Design review of a minibinder against a SWIM-type domain-containing protein

The most distinctive residue of this site is a glycine at the very end of the target chain. It has no side chain, so a binder can only lie against its backbone or form hydrogen bonds with it. The target is a SWIM-type domain-containing protein from Chloroflexota, possibly a single domain of it, and the binder is a helical minibinder of 82 residues. All structures and outcomes here are computed by a structural model, so they are plausible predictions that no measurement has confirmed.

Target sequence: MDYGMISKIEKAKIYAEERDRIQFESLRVRIQGDNTEAPHLVSYDNGSWNCDCSFFASRGVCSHTMAMERILANMVEIG

Starting binder sequence: QSIFAALLANPENFSSPAEMRDILRVAFMEVVRASSRMSPEEAEREFAERVEALARAAGEHRDSVRREGRKFLRALRRLLRQ

Structure prediction before any mutation:
Amino acid sequence: MDYGMISKIEKAKIYAEERDRIQFESLRVRIQGDNTEAPHLVSYDNGSWNCDCSFFASRGVCSHTMAMERILANMVEIG
Amino acid sequence: QSIFAALLANPENFSSPAEMRDILRVAFMEVVRASSRMSPEEAEREFAERVEALARAAGEHRDSVRREGRKFLRALRRLLRQ
Repeated sequence: MDYGMISKIEKAKIYAEERDRIQFESLRVRIQGDNTEAPHLVSYDNGSWNCDCSFFASRGVCSHTMAMERILANMVEIG
Repeated sequence: QSIFAALLANPENFSSPAEMRDILRVAFMEVVRASSRMSPEEAEREFAERVEALARAAGEHRDSVRREGRKFLRALRRLLRQ
């Protein structure tokens, strides 16, 4: 029996729940919008959000970046 | 009338901490976009006033709004310094 691997599985469950141990430095994701266009590219880099949608280009914030801020709450630097 | 003011006028837009953070993000970006037409001190004061306006409307979440608003204010200061 591999007790080392079992221990790592249990620790993974703990880490996944302890969000304050996790700090994102950067990420890139694609978010499917409401139409048939290509998914929107959302990125984060040490406090800075970006999205390739036109609303973000106009306003500097959009539903895509705000959704990611909700999903990653307390695991990203605010900027 | 700013988007921040319109959101603040309807309590349905900020019934949870997540919605209030969204409103802080909107206020932040509106102030950033306006900041080229005002001094850094004016921009910071404008944002701080918006944080307080939201906090006053936030009921039990007042302290959470102020705490989150301070994080945004620090980010605004860094941005305005380059």

In the starting design, binder helix 2 runs across the site. Its A18 and D22 meet the target helix bearing M66 and R70, its R25 reaches target V61, E69 and the terminal G79, and its M29 and R33 lie along the target stretch from S58 to V61. Binder F28 also rests on G79, while K71, F72, A75 and R78 of binder helix 4 gather around the target's tail, E77 to G79. This design is the current lead at the outset, and each variant is built on and compared with whichever design holds that place.

Variant 1. The binder is modified through D22->Y, and its predicted affinity for the target falls. In the current lead, D22 on helix 2 lies against target M66 and forms a salt bridge with target R70. With tyrosine there, the model cannot place the binder reliably. The likely cost is the loss of the charge pair, together with the need to fit an aromatic ring where a short side chain sat. D22 stays.

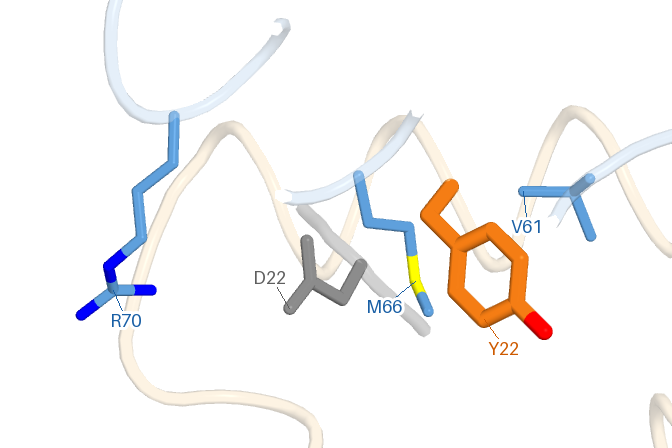
The D22->Y edit, with the old side chain in gray, the new one in orange and target V61, M66 and R70 in blue. The close-ups each come from a single predicted structure, whose polar contacts are dashed; the text follows the consensus of the predictions, so the two can differ.

Variant 2. Predicted binding by the V26->A variant trails that of the current lead. Binder V26, on helix 2, only grazes target M66, yet the alanine variant has no dependable bound arrangement. So light a contact does not explain the result well, although valine may fill space that supports neighbouring interface residues. The edit is dropped.

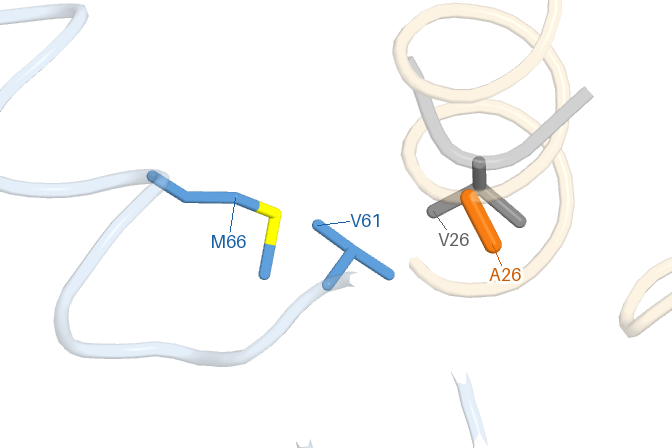
Binder V26->A beside target V61 and M66.

Variant 3. With F28->I in place, the binder is expected to bind the target less well. F28 on helix 2 rests against target G79, and after the edit the binder's position becomes uncertain. A flat ring can cover the bare backbone of a glycine, and the smaller, branched isoleucine probably makes a poorer surface for it. F28 is retained.

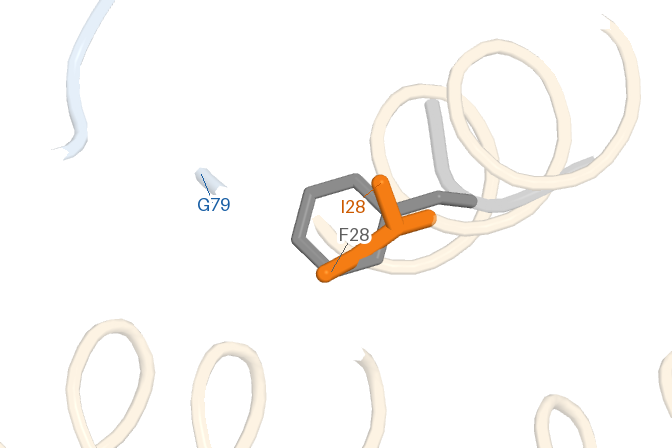
The F28->I edit, shown with target G79.

Variant 4. Binding after D22->E is predicted to be weaker. Glutamate keeps the negative charge that pairs binder D22 with target R70 and adds just one methylene group, but the model no longer settles on a complex. Charge alone therefore seems insufficient. The shorter reach of aspartate may be what lets it meet R70 while staying against target M66, and the lead keeps it.

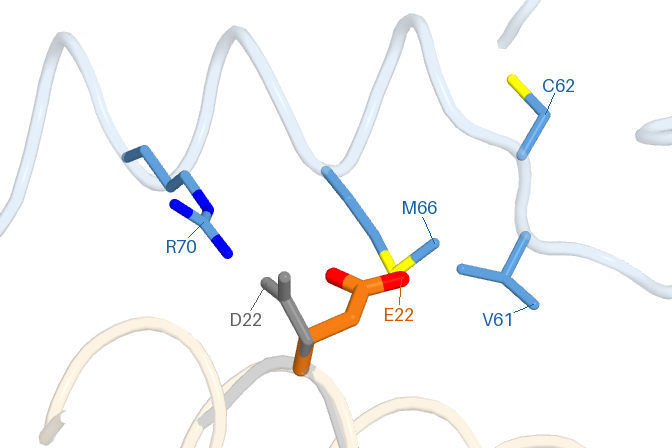
The D22->E variant laid onto the earlier design's pose, with target V61, C62, M66 and R70.

Variant 5. The edit D22->W alters the same position, and modelled affinity drops. Tryptophan cannot form the salt bridge to target R70, and although it might in principle suit the nonpolar target M66, no trustworthy placement emerges. Taken with tyrosine and glutamate, this suggests that the position needs a side chain that is both small and acidic. The lead is unchanged.

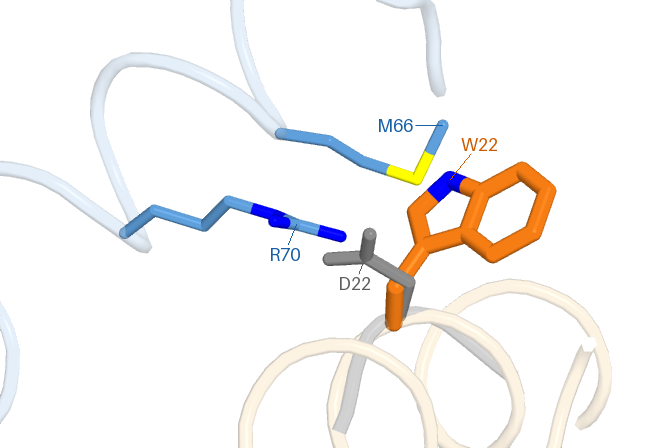
The D22->W variant superimposed on the earlier design's pose, near target M66 and R70.

Variant 6. Computed binding by the R21->A variant falls short of that of the current lead. Binder R21, on helix 2, makes only glancing contact with target A73, and the alanine variant cannot be positioned with confidence. The contacts offer no clear reason. The starting interface may simply be marginal enough for a peripheral change to unsettle it. The edit is not kept.

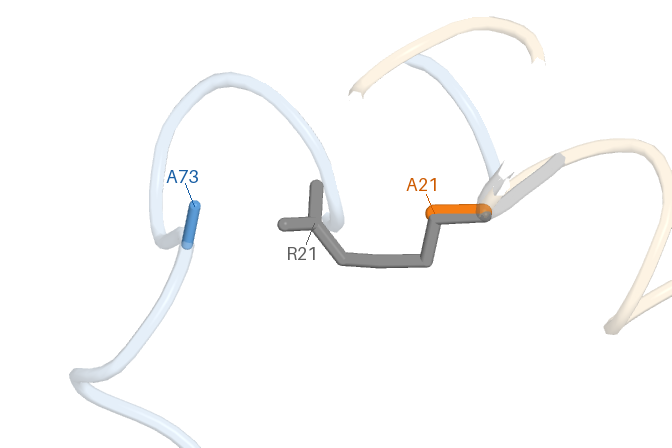
The R21->A variant overlaid on the earlier design's pose, with target A73.

Variant 7. With E19->D in place, the binder is expected to bind the target better. E19 on helix 2 only brushes target R70, whereas D19 forms a salt bridge with it, joining binder D22 at that arginine. Since the charge is unchanged, the gain probably comes from geometry, with the shorter and less flexible side chain holding its carboxylate where R70 can use it. This variant becomes the current lead.

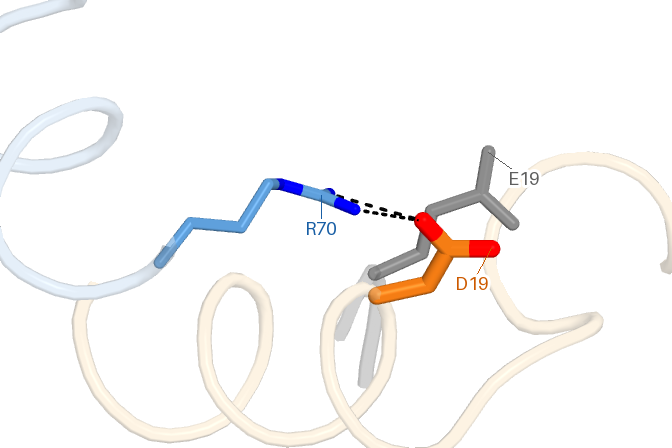
Binder E19->D next to target R70.

Variant 8. Binding after L79->R is predicted to be much stronger. Binder L79, on helix 4, has no consistent contact with the target, and the new arginine comes just within reach of target G79. That contact is too faint to account for so large a change. One possibility is a longer-range attraction to the target's acidic tail, including the free carboxylate where the modelled chain ends. The edit is carried forward with D19.

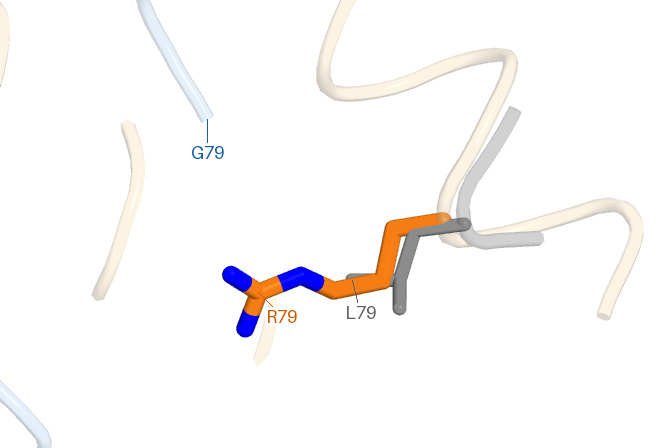
Binder L79->R, shown with target G79.

Variant 9. The binder is changed through M29->Q, and its predicted affinity rises. Both side chains extend from helix 2 to lie against target G60 and V61, so no new partner explains the difference. Glutamine is similar to methionine in length, and its neutral amide may be better suited to a loop that presents polar backbone. Q29 joins the current lead.

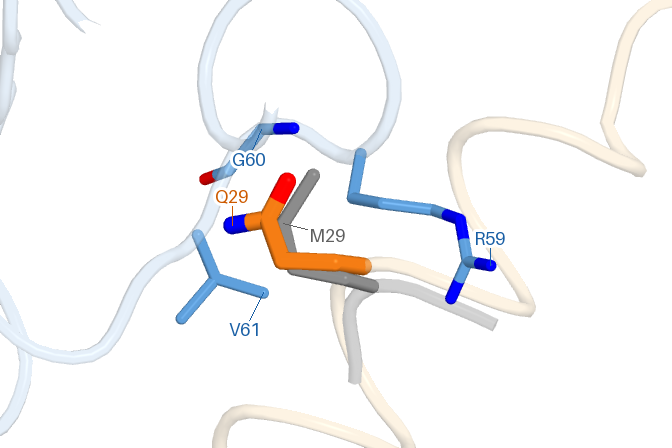
The M29->Q edit alongside target R59, G60 and V61.

Variant 10. Modelled binding by the variant carrying R25->L and K71->M lags far behind that of the current lead. In the lead, R25 on helix 2 lies against target V61 and E69, forms a salt bridge with E69 and donates a hydrogen bond to the backbone of target G79. K71 on helix 4 leans on target I78. With both replaced, the model finds no reliable complex. Leucine can make none of the polar interactions of R25, which makes that edit the likelier cause, but neither edit is tested alone. Both are discarded.

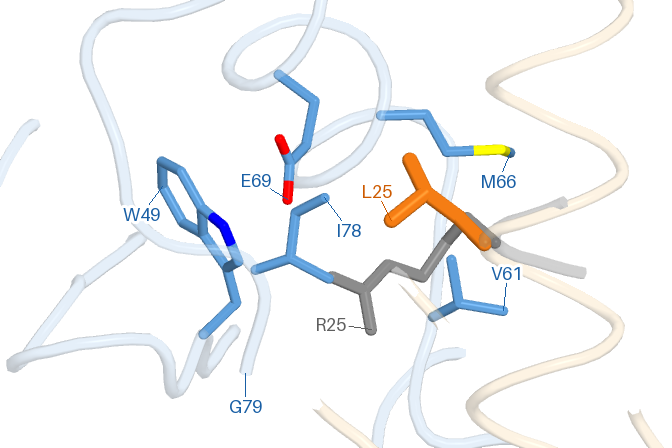
Binder R25->L among target W49, V61, M66, E69, I78 and G79.

Variant 11. With I3->D and R21->M in place, the binder is expected to hold the target more tightly. On helix 1, I3 scarcely reaches target R59, while D3 forms a salt bridge with it. On helix 2, position 21 trades a faint contact with target A73 for an equally faint one with target I78. The new charge pair is an appealing explanation, but removing the arginine or adding methionine may also matter, and the credit cannot be divided. Both edits enter the current lead.

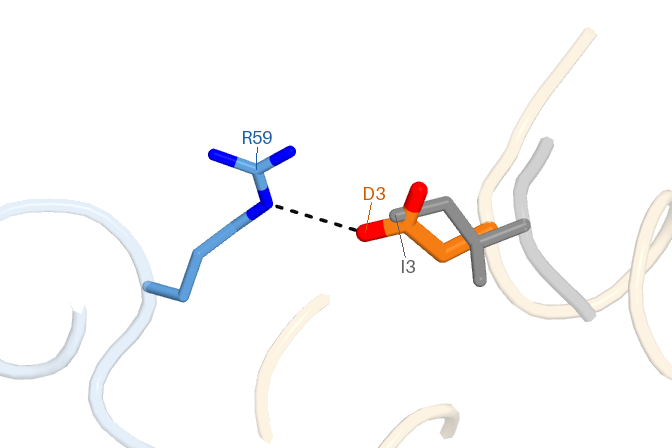
The I3->D edit beside target R59.

Variant 12. Binding after M21->E is computed to be weaker. The light touch of binder M21 on target I78 disappears, glutamate finds no lasting partner, and binder R25 no longer lies closely against target E69. These changes are modest, so an added cost may be the negative charge near the target's acidic tail. M21 remains.

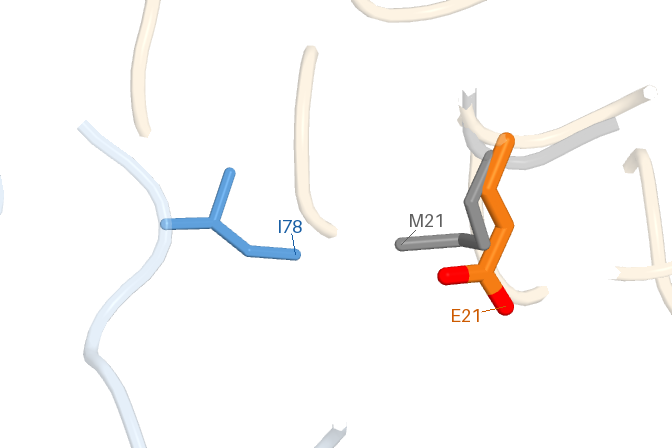
Binder M21->E, shown with target I78.

Variant 13. The edit R33->K modifies helix 2, and predicted affinity holds about steady. Binder R33 rests on target R59 and hydrogen bonds to its backbone, which also brings like charges close together. Lysine bonds to the backbone of target S58 instead, so lost packing and relieved repulsion may offset each other. The packing of binder R25 against target E69 is lost here too, which suggests that it does not by itself explain variant 12. The lead keeps R33.

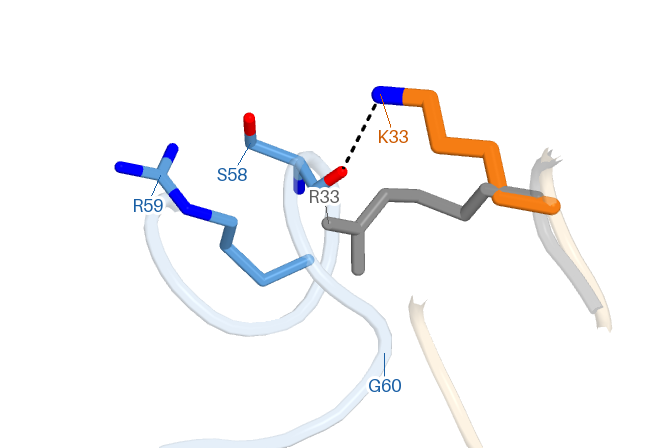
The R33->K edit near target S58, R59 and G60.

Variant 14. Predicted binding by the A18->E variant resembles that of the current lead. Alanine and glutamate at this helix 2 position both sit against target R70, and the glutamate forms no salt bridge. R70 is already paired with binder D19 and D22, so another acid probably has little to add. A18 stays.

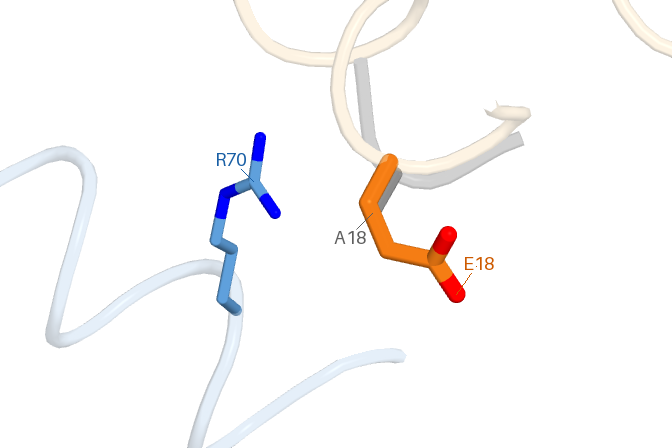
Binder A18->E next to target R70.

Variant 15. With R33->E in place, the binder is expected to bind about as well as the current lead. Glutamate gives up the backbone hydrogen bond and packing at target R59 and makes no persistent contact of its own, despite its complementary charge. As with lysine, removing the repulsion beside R59 may balance what is lost, or position 33 may contribute little overall. The edit is not adopted.

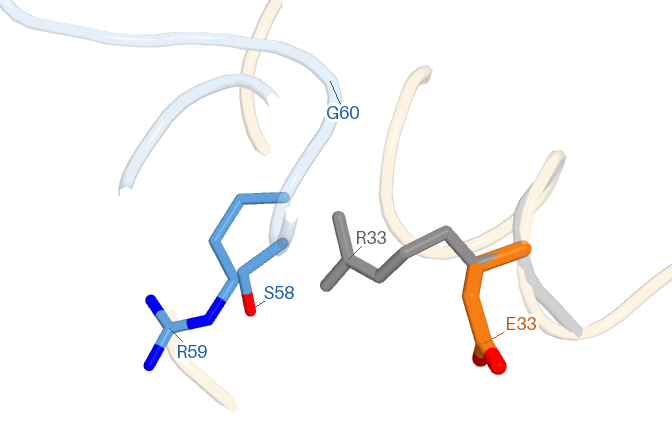
The R33->E edit with target S58, R59 and G60.

Variant 16. Binding after Q29->R is predicted to be far weaker. The arginine still lies against target G60 and V61 and adds a hydrogen bond to the backbone of target G79, as does binder R79. However, binder R25 loses both its own hydrogen bond to G79 and its packing against V61, and binder A18 comes away from target R70. The longer, charged side chain appears to compete with R25 for the end of the target chain, and the new bonds seem poor compensation. Q29 is retained.

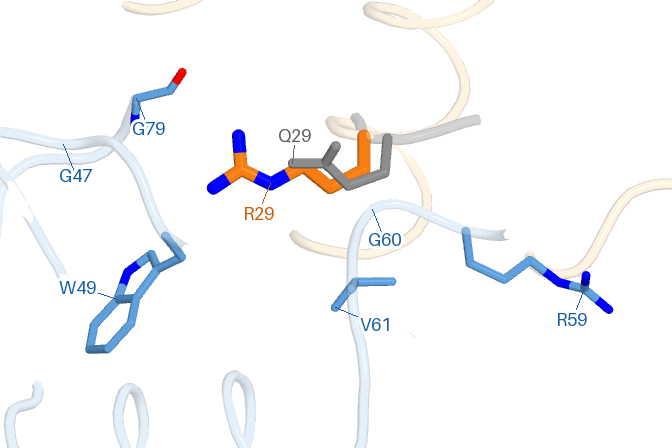
Binder Q29->R among target G47, W49, R59, G60, V61 and G79.

The best design overall is variant 11, which carries I3->D, E19->D, R21->M, M29->Q and L79->R. It is predicted to bind far better than the starting design, and its interface is modelled with confidence.

Final binder sequence: QSDFAALLANPENFSSPADMMDILRVAFQEVVRASSRMSPEEAEREFAERVEALARAAGEHRDSVRREGRKFLRALRRRLRQ

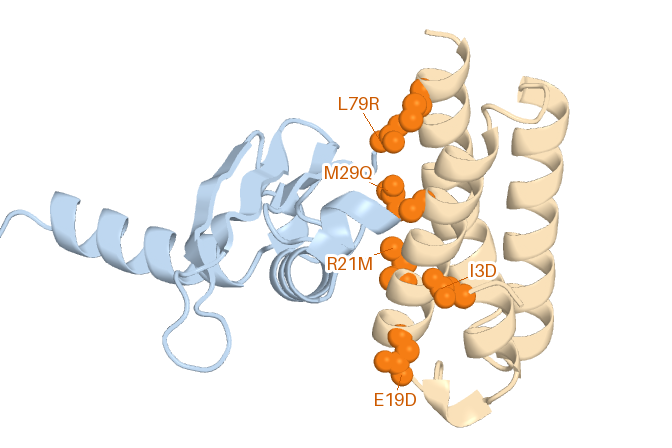
The whole final complex, with the target in pale blue, the binder in pale orange and the side chains that differ from the start as orange spheres.

For this target, the predictions favor short acidic side chains facing its arginines. Aspartate is preferred over glutamate at both binder positions 19 and 22, opposite target R70, and large aromatic residues are disfavored at 22. Binder D3 adds a salt bridge to target R59, though its benefit is seen only together with M21.

Around the end of the target chain, the predictions favor positive charge and close packing. Binder R25 links target E69 to G79, F28 covers that glycine, and K71, F72, A75 and R78 surround target I78, with the case for R25 and K71 resting on a joint edit. Arginine is strongly preferred over leucine at binder position 79, although any attraction to the terminal carboxylate would change if the natural target chain continues.

Against target G60 and V61, the predictions favor a neutral, polar glutamine at binder position 29, with valine kept at 26 near target M66. Binder positions 18 and 33 tolerate the substitutions tried. The changes to avoid are alanine at 21 or 26, glutamate at 21, isoleucine in place of the ring at 28, and especially replacing R25 and K71 together or crowding R25 with an arginine at 29.